# Shaping a nanobody against a Streptomyces hydrolase

An arginine at the end of a helix marks this site on a Streptomyces alpha/beta fold hydrolase, beside hydrophobic strands and a loop rich in glycine and proline. All structures and binding outcomes here are computed, not measured.

Target sequence: MAESVAHYDWGGDGPPLVLLHGLAGYAGEWEAVAVRLRARGHRVVAMDLRGHGDSERKPGDTGASAHARDVAGLLDRLGLGPAVLVGQSLGGRVALRTAHEHPRLVRALALVEADARPASDVRPT

Starting nanobody, numbered sequentially rather than by antibody convention: QVQLVESGGGLVQAGGSLRLSCAASGFTLSDNNVWWYRQAPGKEREWVAAIDWNDTRIWYADSVKGRFTISRDNAKNTVYLQMNSLKPEDTAVYYCNVPKGPIVIYGDDYWGQGTQVTVSA

Folding the sequences together gives this model.
Amino acid sequence: MAESVAHYDWGGDGPPLVLLHGLAGYAGEWEAVAVRLRARGHRVVAMDLRGHGDSERKPGDTGASAHARDVAGLLDRLGLGPAVLVGQSLGGRVALRTAHEHPRLVRALALVEADARPASDVRPT
Amino acid sequence: QVQLVESGGGLVQAGGSLRLSCAASGFTLSDNNVWWYRQAPGKEREWVAAIDWNDTRIWYADSVKGRFTISRDNAKNTVYLQMNSLKPEDTAVYYCNVPKGPIVIYGDDYWGQGTQVTVSA
């Protein structure tokens, strides 16, 4: 089933964002940031990476391609592609791999170092 | 100097139309996302519509979908908001905005001064 990853959805009609947490994190950690982004007009979704939160806690594959397939699967299920991926630490590496392997689903990247302070704006090539 | 200037606001009866313009100087709009917001008296600013760089995607708030159309004229370095079937609830100051990144969590976005739209019953 395509329910191996859990997500939070703050709704919204505007340009979609997918928020990707770091190691030992979960999607709910984004709440304060998500509320601000939603108020600015974005559609805001956050994903529990495999092995975290309410997603499968003992996945057989924790490689970057497996994470990227999870992001692509979520975007497809929600009809949200292409989206901006916002990634912190591990989530940033997942975002980069997703842009590389699924470039048509990723409109841009925002890589953050801590608490929604972006380190760079990177557009997929 | 970087500047965004909105124009085209005014007083119109319900059911009427207006076209707002957002003209940029000091930078090129075609390389940027352009967002429209509005703020009615005593209310928080709300998002209305957005157009992606290079015109690949357009988004509308549900409250205006089907009535408003955003477009871009790169030769004039201008983005338009065509507003049809206007309602009194559309009365607000309308602002154009250029985010400095793919999301609006960075600091210094570019904003225009706003243009007043008043829709009489």
């Amino acid at each position: 089933m395509a329910e191996s990853v859990a997500h939070y959805d703050w709704g919204g009609d505007g340009p979609p964002l997918v928020l990707l947490h770091g190691l030992a994190g979960y999607a709910g950690e984004w709440e304060a940031v998500a509320v601000r982004l939603r108020a600015r007009g974005h559609r805001v979704v956050a994903m529990d990476l495999r092995g975290h939160g309410d997603s499968e806690r003992k996945p057989g594959d924790t490689g970057a391609s497996a994470h990227a397939r999870d992001v692509a699967g979520l975007l497809d299920r929600l009809g949200l592609g292409p989206a901006v991926l916002v990634g912190q630490s591990l989530g940033g590496r997942v975002a980069l791999r997703t842009a590389h392997e699924h470039p048509r689903l990723v409109r841009a990247l925002a890589l953050v170092e801590a608490d929604a302070r972006p380190a760079s704006d990177v557009r997929p090539t | 100097q970087v500047q965004l200037v909105e124009s085209g606001g005014g007083l119109v009866q319900a059911g009427g139309s207006l076209r707002l313009s957002c003209a940029a100087s000091g930078f090129t709009l075609s390389d940027n996302n352009v967002w429209w917001y509005r703020q009615a008296p005593g209310k928080e600013r709300e998002w209305v519509a957005a157009i992606d760089w290079n015109d690949t995607r357009i988004w509308y708030a549900d409250s205006v979908k089907g009535r408003f159309t955003i477009s871009r004229d790169n030769a004039k370095n201008t983005v338009y908001l065509q507003m049809n079937s206007l309602k009194p609830e559309d009365t607000a100051v309308y602002y154009c905005n250029v985010p400095k990144g793919p999301i609006v969590i960075y600091g210094d976005d570019y904003w225009g001064q706003g243009t007043q739209v008043t829709v009489s019953a």

That arginine, Arg40, meets the binder's Tyr37 and Val104. The binder's Trp35, Trp47 and Trp59 cover the target's Asp13 to Pro16 stretch, while its Asp52 pairs with target Arg107. CDR3 lies against target Leu17, Leu37, Val84 and Ala108. Each variant is made from the best design so far, the reference, and compared with it.

## 1. D31N+N97Q

With D31N+N97Q, predicted affinity falls sharply. Neither Asp31 in CDR1 nor Asn97 in CDR3 steadily touches the target in the reference, and the variant cannot be placed reliably, so the contacts leave this loss unexplained.

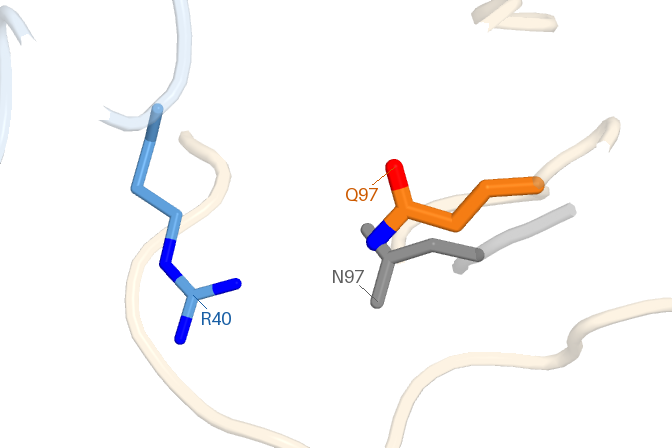
N97Q near target Arg40, with the old side chain gray, the new one orange and the target's residues blue. Only one of the repeated predictions is pictured each time, with dashes for its possible hydrogen bonds; only those that persist from model to model count as bonds in the text.

## 2. Y106A+D109P

Predicted affinity is far lower for Y106A+D109P. Alanine removes the CDR3 tyrosine that hydrogen-bonds to the backbone of target Ser120. Binder Asp109 has no stable contact, but proline there could distort the loop. No convincing complex emerges, and either substitution could be responsible.

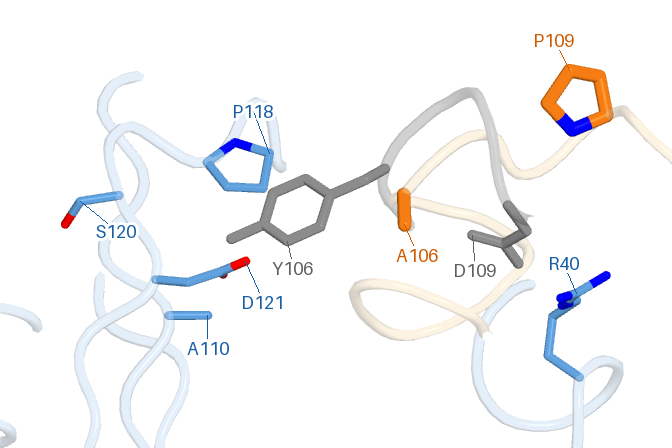
Y106A+D109P laid onto the reference pose, with target Arg40, Ser120 and Asp121.

## 3. V104P+Y106F

V104P+Y106F leaves predicted affinity about the same, and the reference stays. Proline rests against target Arg40 as valine does, while Phe106 loses the bond to target Ser120. That bond therefore seems dispensable, and an unlikely sole cause of the previous loss.

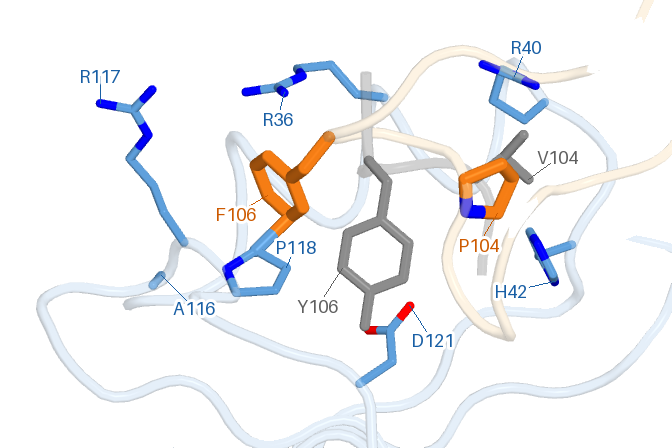
V104P+Y106F among target Arg36, Arg40, Ala116 and Pro118.

## 4. N33Y+D109E

Predicted affinity rises with N33Y+D109E, which becomes the reference. In CDR1, Asn33 only grazes target Arg107, whereas tyrosine lies against target Pro15, a good partner for an aromatic ring. Glu109, a methylene longer than aspartate, reaches target Arg40 to form a salt bridge. The binder's Tyr37 and Arg57 also gain hydrogen bonds, to Arg40 and the target's Pro82 backbone respectively. Either substitution, or both, may supply the gain.

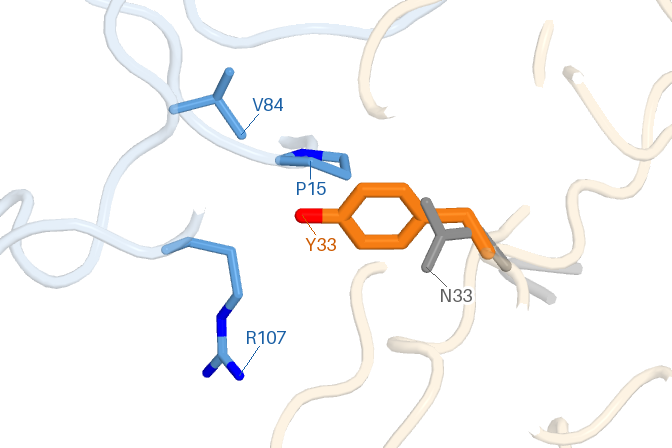
N33Y with target Pro15, Val84 and Arg107.

## 5. Y33F+I103P

For Y33F+I103P, predicted affinity is lower. Phe33 still meets target Pro15. In CDR3, however, Ile103 nestles among target Leu17, His42, Val84, Val86 and Ala110, and proline keeps only Val84. Poorer filling of this largely hydrophobic patch is the likelier cause, though the missing tyrosine hydroxyl may contribute.

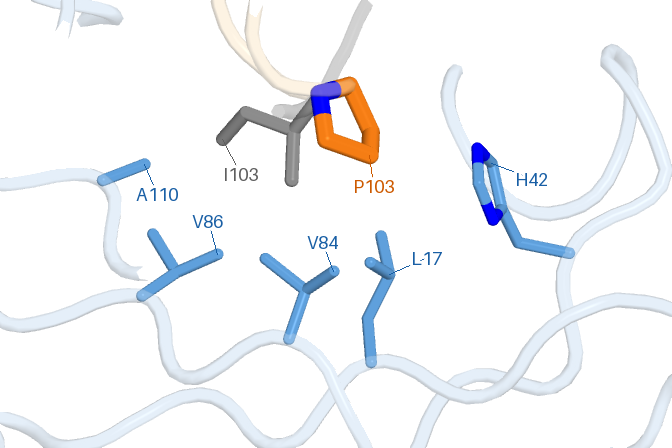
I103P with target Leu17, His42, Val84, Val86 and Ala110.

## 6. W35I+V104Y

W35I+V104Y makes predicted affinity fall steeply. The binder's Trp35 spans target Pro15, Gly41 and His42, a surface isoleucine would struggle to cover, and tyrosine adds bulk beside target Arg40. Without a dependable model of the complex, both explanations are tentative.

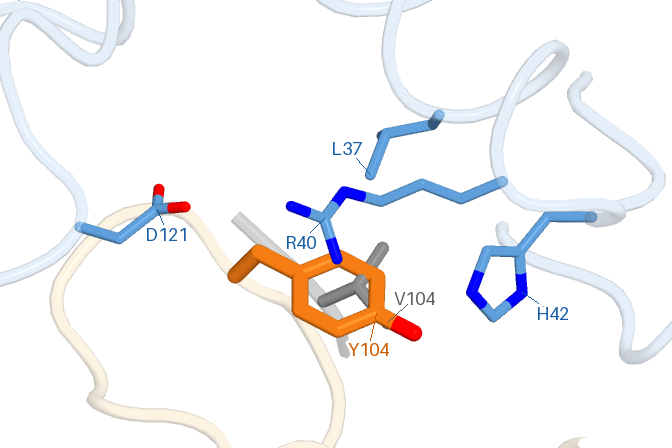
V104Y with target Leu37, Arg40, His42 and Asp121.

## 7. W53Y+V104Y

Predicted affinity is essentially unchanged by W53Y+V104Y, so neither is kept. In CDR2, Tyr53 retains target Arg107 but loses Ala108. Tyr104 adds contact with target Leu37 and a hydrogen bond to the Arg36 backbone, while its CDR3 neighbours shed some packing. Since tyrosine can fit here, W35I is the stronger suspect in variant 6.

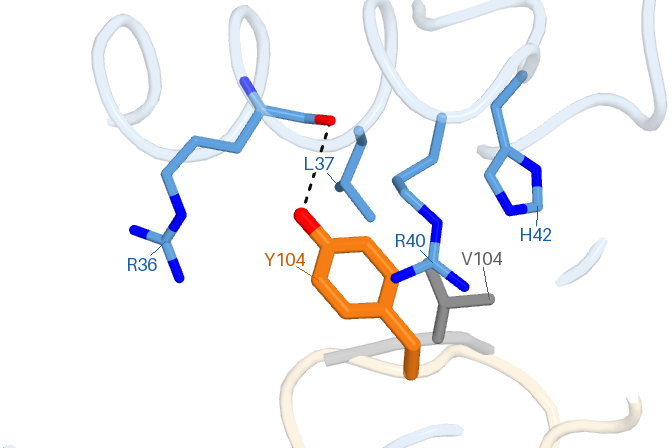
V104Y with target Arg36, Leu37, Arg40 and His42.

## 8. W53E+W59S

With W53E+W59S, predicted affinity is much lower. In the reference, Trp53 leans on target Arg107 and Ala108, and Trp59 covers Asp13 through Pro16, where glycine and proline let a flat ring approach closely. Losing these broad CDR2 side chains plausibly explains why no clear binding arrangement remains.

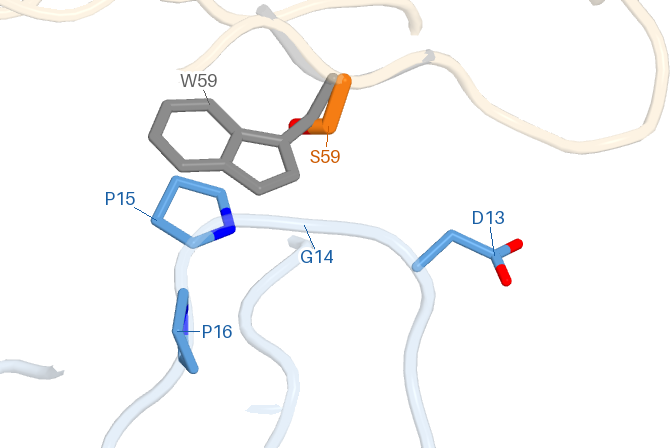
W59S laid onto the reference pose, with target Asp13, Gly14, Pro15 and Pro16.

## 9. D52N+V104L

Predicted affinity falls a long way with D52N+V104L. Asparagine removes the CDR2 charge that pairs with target Arg107, and leucine reshapes the side chain beside target Arg40. The variant's placement is uncertain, but position 104 has accepted proline and tyrosine, which casts some suspicion on D52N.

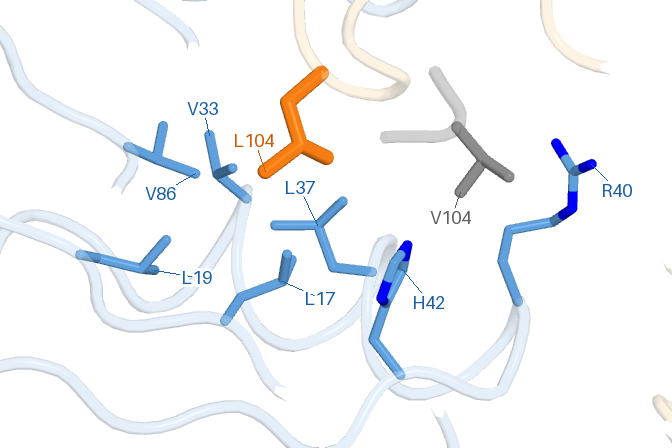
V104L laid onto the reference pose, with target Leu37, Arg40 and His42.

## 10. D52Y+W59V

D52Y+W59V gives far lower predicted affinity. Tyrosine cannot reproduce the salt bridge to target Arg107, and valine offers the target's Pro15 loop much less surface than tryptophan. Both losses could matter, but there is no trustworthy complex to inspect.

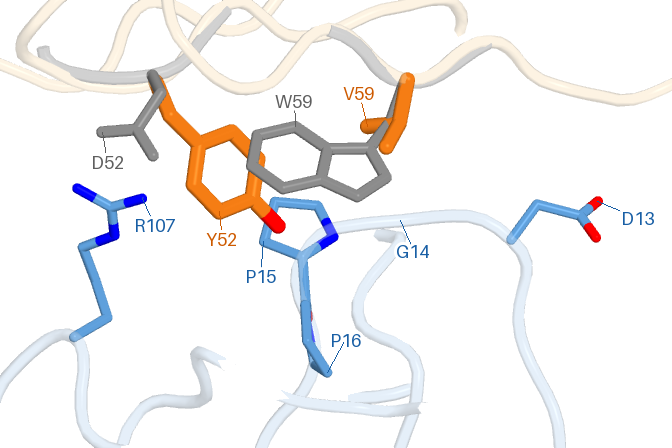
D52Y+W59V laid onto the reference pose, with target Asp13 to Pro16 and Arg107.

## 11. N32H+V104A

For N32H+V104A, predicted affinity is higher, and this becomes the reference. In CDR1, His32 brushes target Arg123, where asparagine has no steady partner. Ala104 largely withdraws from target Arg40, which also loses hydrogen bonds to binder Tyr37 and Asn97. Meanwhile, binder Trp53 gains a backbone hydrogen bond to target Arg107, and Ile105 reaches target Ala116. The benefit may come from the loops resettling, since both new side chains make so little contact.

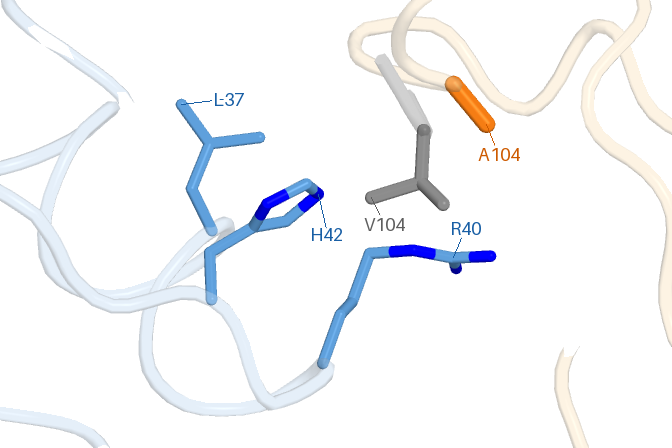
V104A with target Leu37, Arg40 and His42.

## 12. D52E+G101D

Predicted affinity falls with D52E+G101D. Glu52 preserves the salt bridge to target Arg107, while Asp101 in CDR3 loses glycine's faint contact with target Asp121. Binder Tyr33 and Ile105 slip off target Val84 and Ala116 respectively. The longer acid or the loss of a flexible glycine may shift the loops.

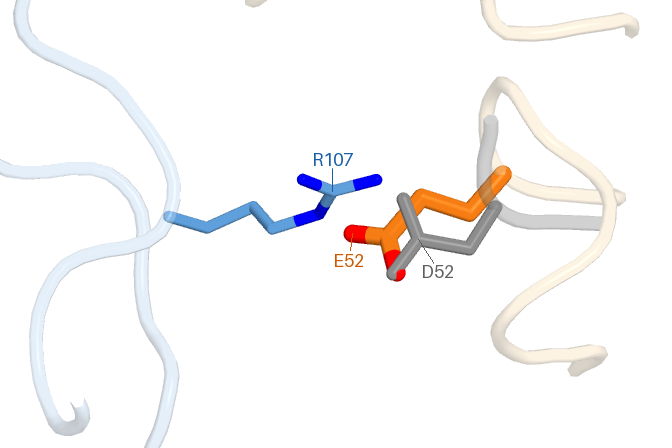
D52E beside target Arg107.

## 13. G101Y+P102E

With G101Y+P102E, predicted affinity falls heavily. Tyr101 finds no lasting partner. Glu102 gains a salt bridge to target Arg107 but gives up proline's contact with Val84, and binder Trp53 loses its backbone bond to Arg107. The new charge pair apparently cannot repay the disturbed fit.

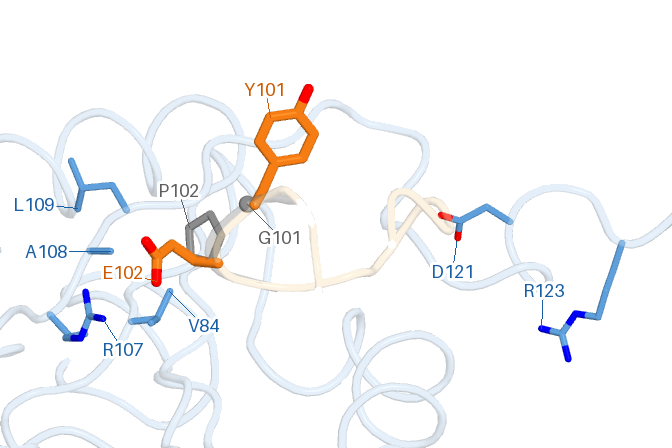
G101Y+P102E with target Val84, Arg107, Ala108 and Asp121.

## 14. D52G+G101A

D52G+G101A lowers predicted affinity. Gly52 forfeits the salt bridge to target Arg107, Ala101 has no stable contact, and binder Arg57 leaves target Pro82. Hydrogen bonds to target Arg40 return, perhaps softening the loss. The drop is milder than in variants 9 and 10, so breaking this bridge may not fully explain those.

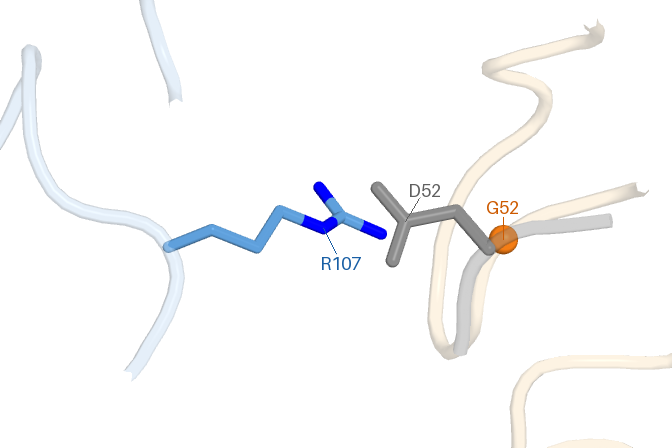
D52G beside target Arg107.

## 15. N54R+E109D

Predicted affinity is lower with N54R+E109D. Asn54 in CDR2 skims target Arg107, whereas arginine finds no steady partner, possibly through charge repulsion. Asp109 still pairs with target Arg40, so the bridge does not require glutamate. Contacts shift elsewhere, including loss of binder Trp53's backbone bond, and neither substitution can be singled out.

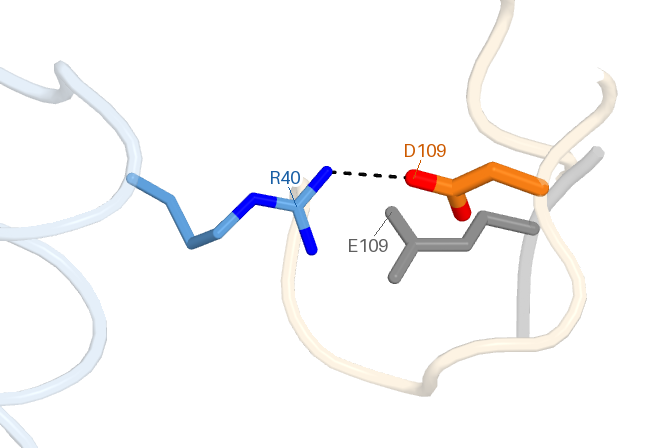
E109D beside target Arg40.

## 16. R57K+A104G

For R57K+A104G, predicted affinity falls. Arg57 in CDR2 lies against target Pro82 and hydrogen-bonds to its backbone; lysine does neither, suggesting that the guanidinium group offers more than charge. Gly104, like alanine, scarcely meets target Arg40, but may loosen CDR3, where Ile105 loses target Ala116.

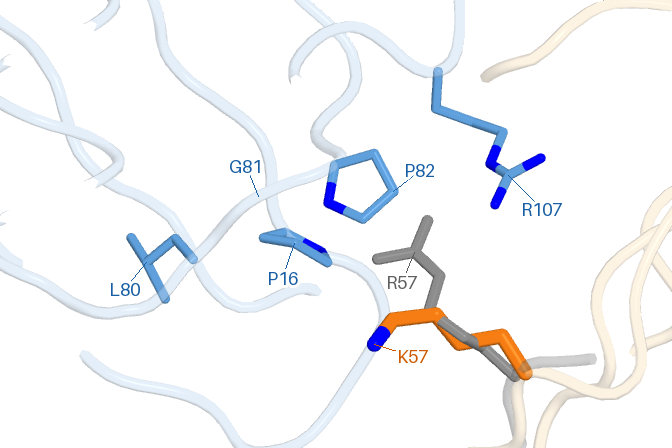
R57K with target Pro16, Leu80, Gly81, Pro82 and Arg107.

## The resulting design

The best design is variant 11, carrying N32H+N33Y+V104A+D109E. Its predicted affinity is far higher than the starting nanobody's, and its interface is modelled with confidence.

Final sequence: QVQLVESGGGLVQAGGSLRLSCAASGFTLSDHYVWWYRQAPGKEREWVAAIDWNDTRIWYADSVKGRFTISRDNAKNTVYLQMNSLKPEDTAVYYCNVPKGPIAIYGDEYWGQGTQVTVSA

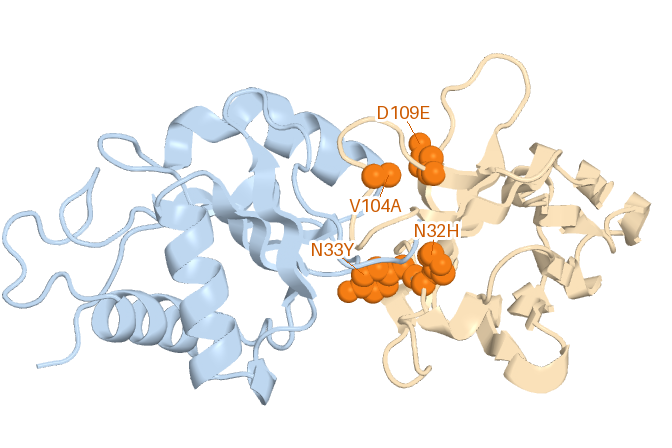
The whole final complex, with the target pale blue, the binder pale orange and side chains that differ from the start as orange spheres.

## What this target wants

The predictions favor broad aromatic side chains around the target's Pro15 loop, supplied by binder Tyr33, Trp35, Trp47 and Trp59. They favor nonpolar CDR3 residues, with Pro102 and Ile103 on the target's strands and Ile105 against its helix. Acids at binder positions 52 and 109 meet target Arg107 and Arg40 respectively, while binder Arg57 holds the Pro82 backbone.

Binder position 104 accepts several shapes, with alanine in the best design. Variants that shrink Trp35, Trp59 or Ile103, neutralize Asp52, or replace Gly101 all have lower predicted affinity, although each carries a second substitution that may share the blame. Those are the changes to avoid, along with trading hydrophobic fit for an extra salt bridge.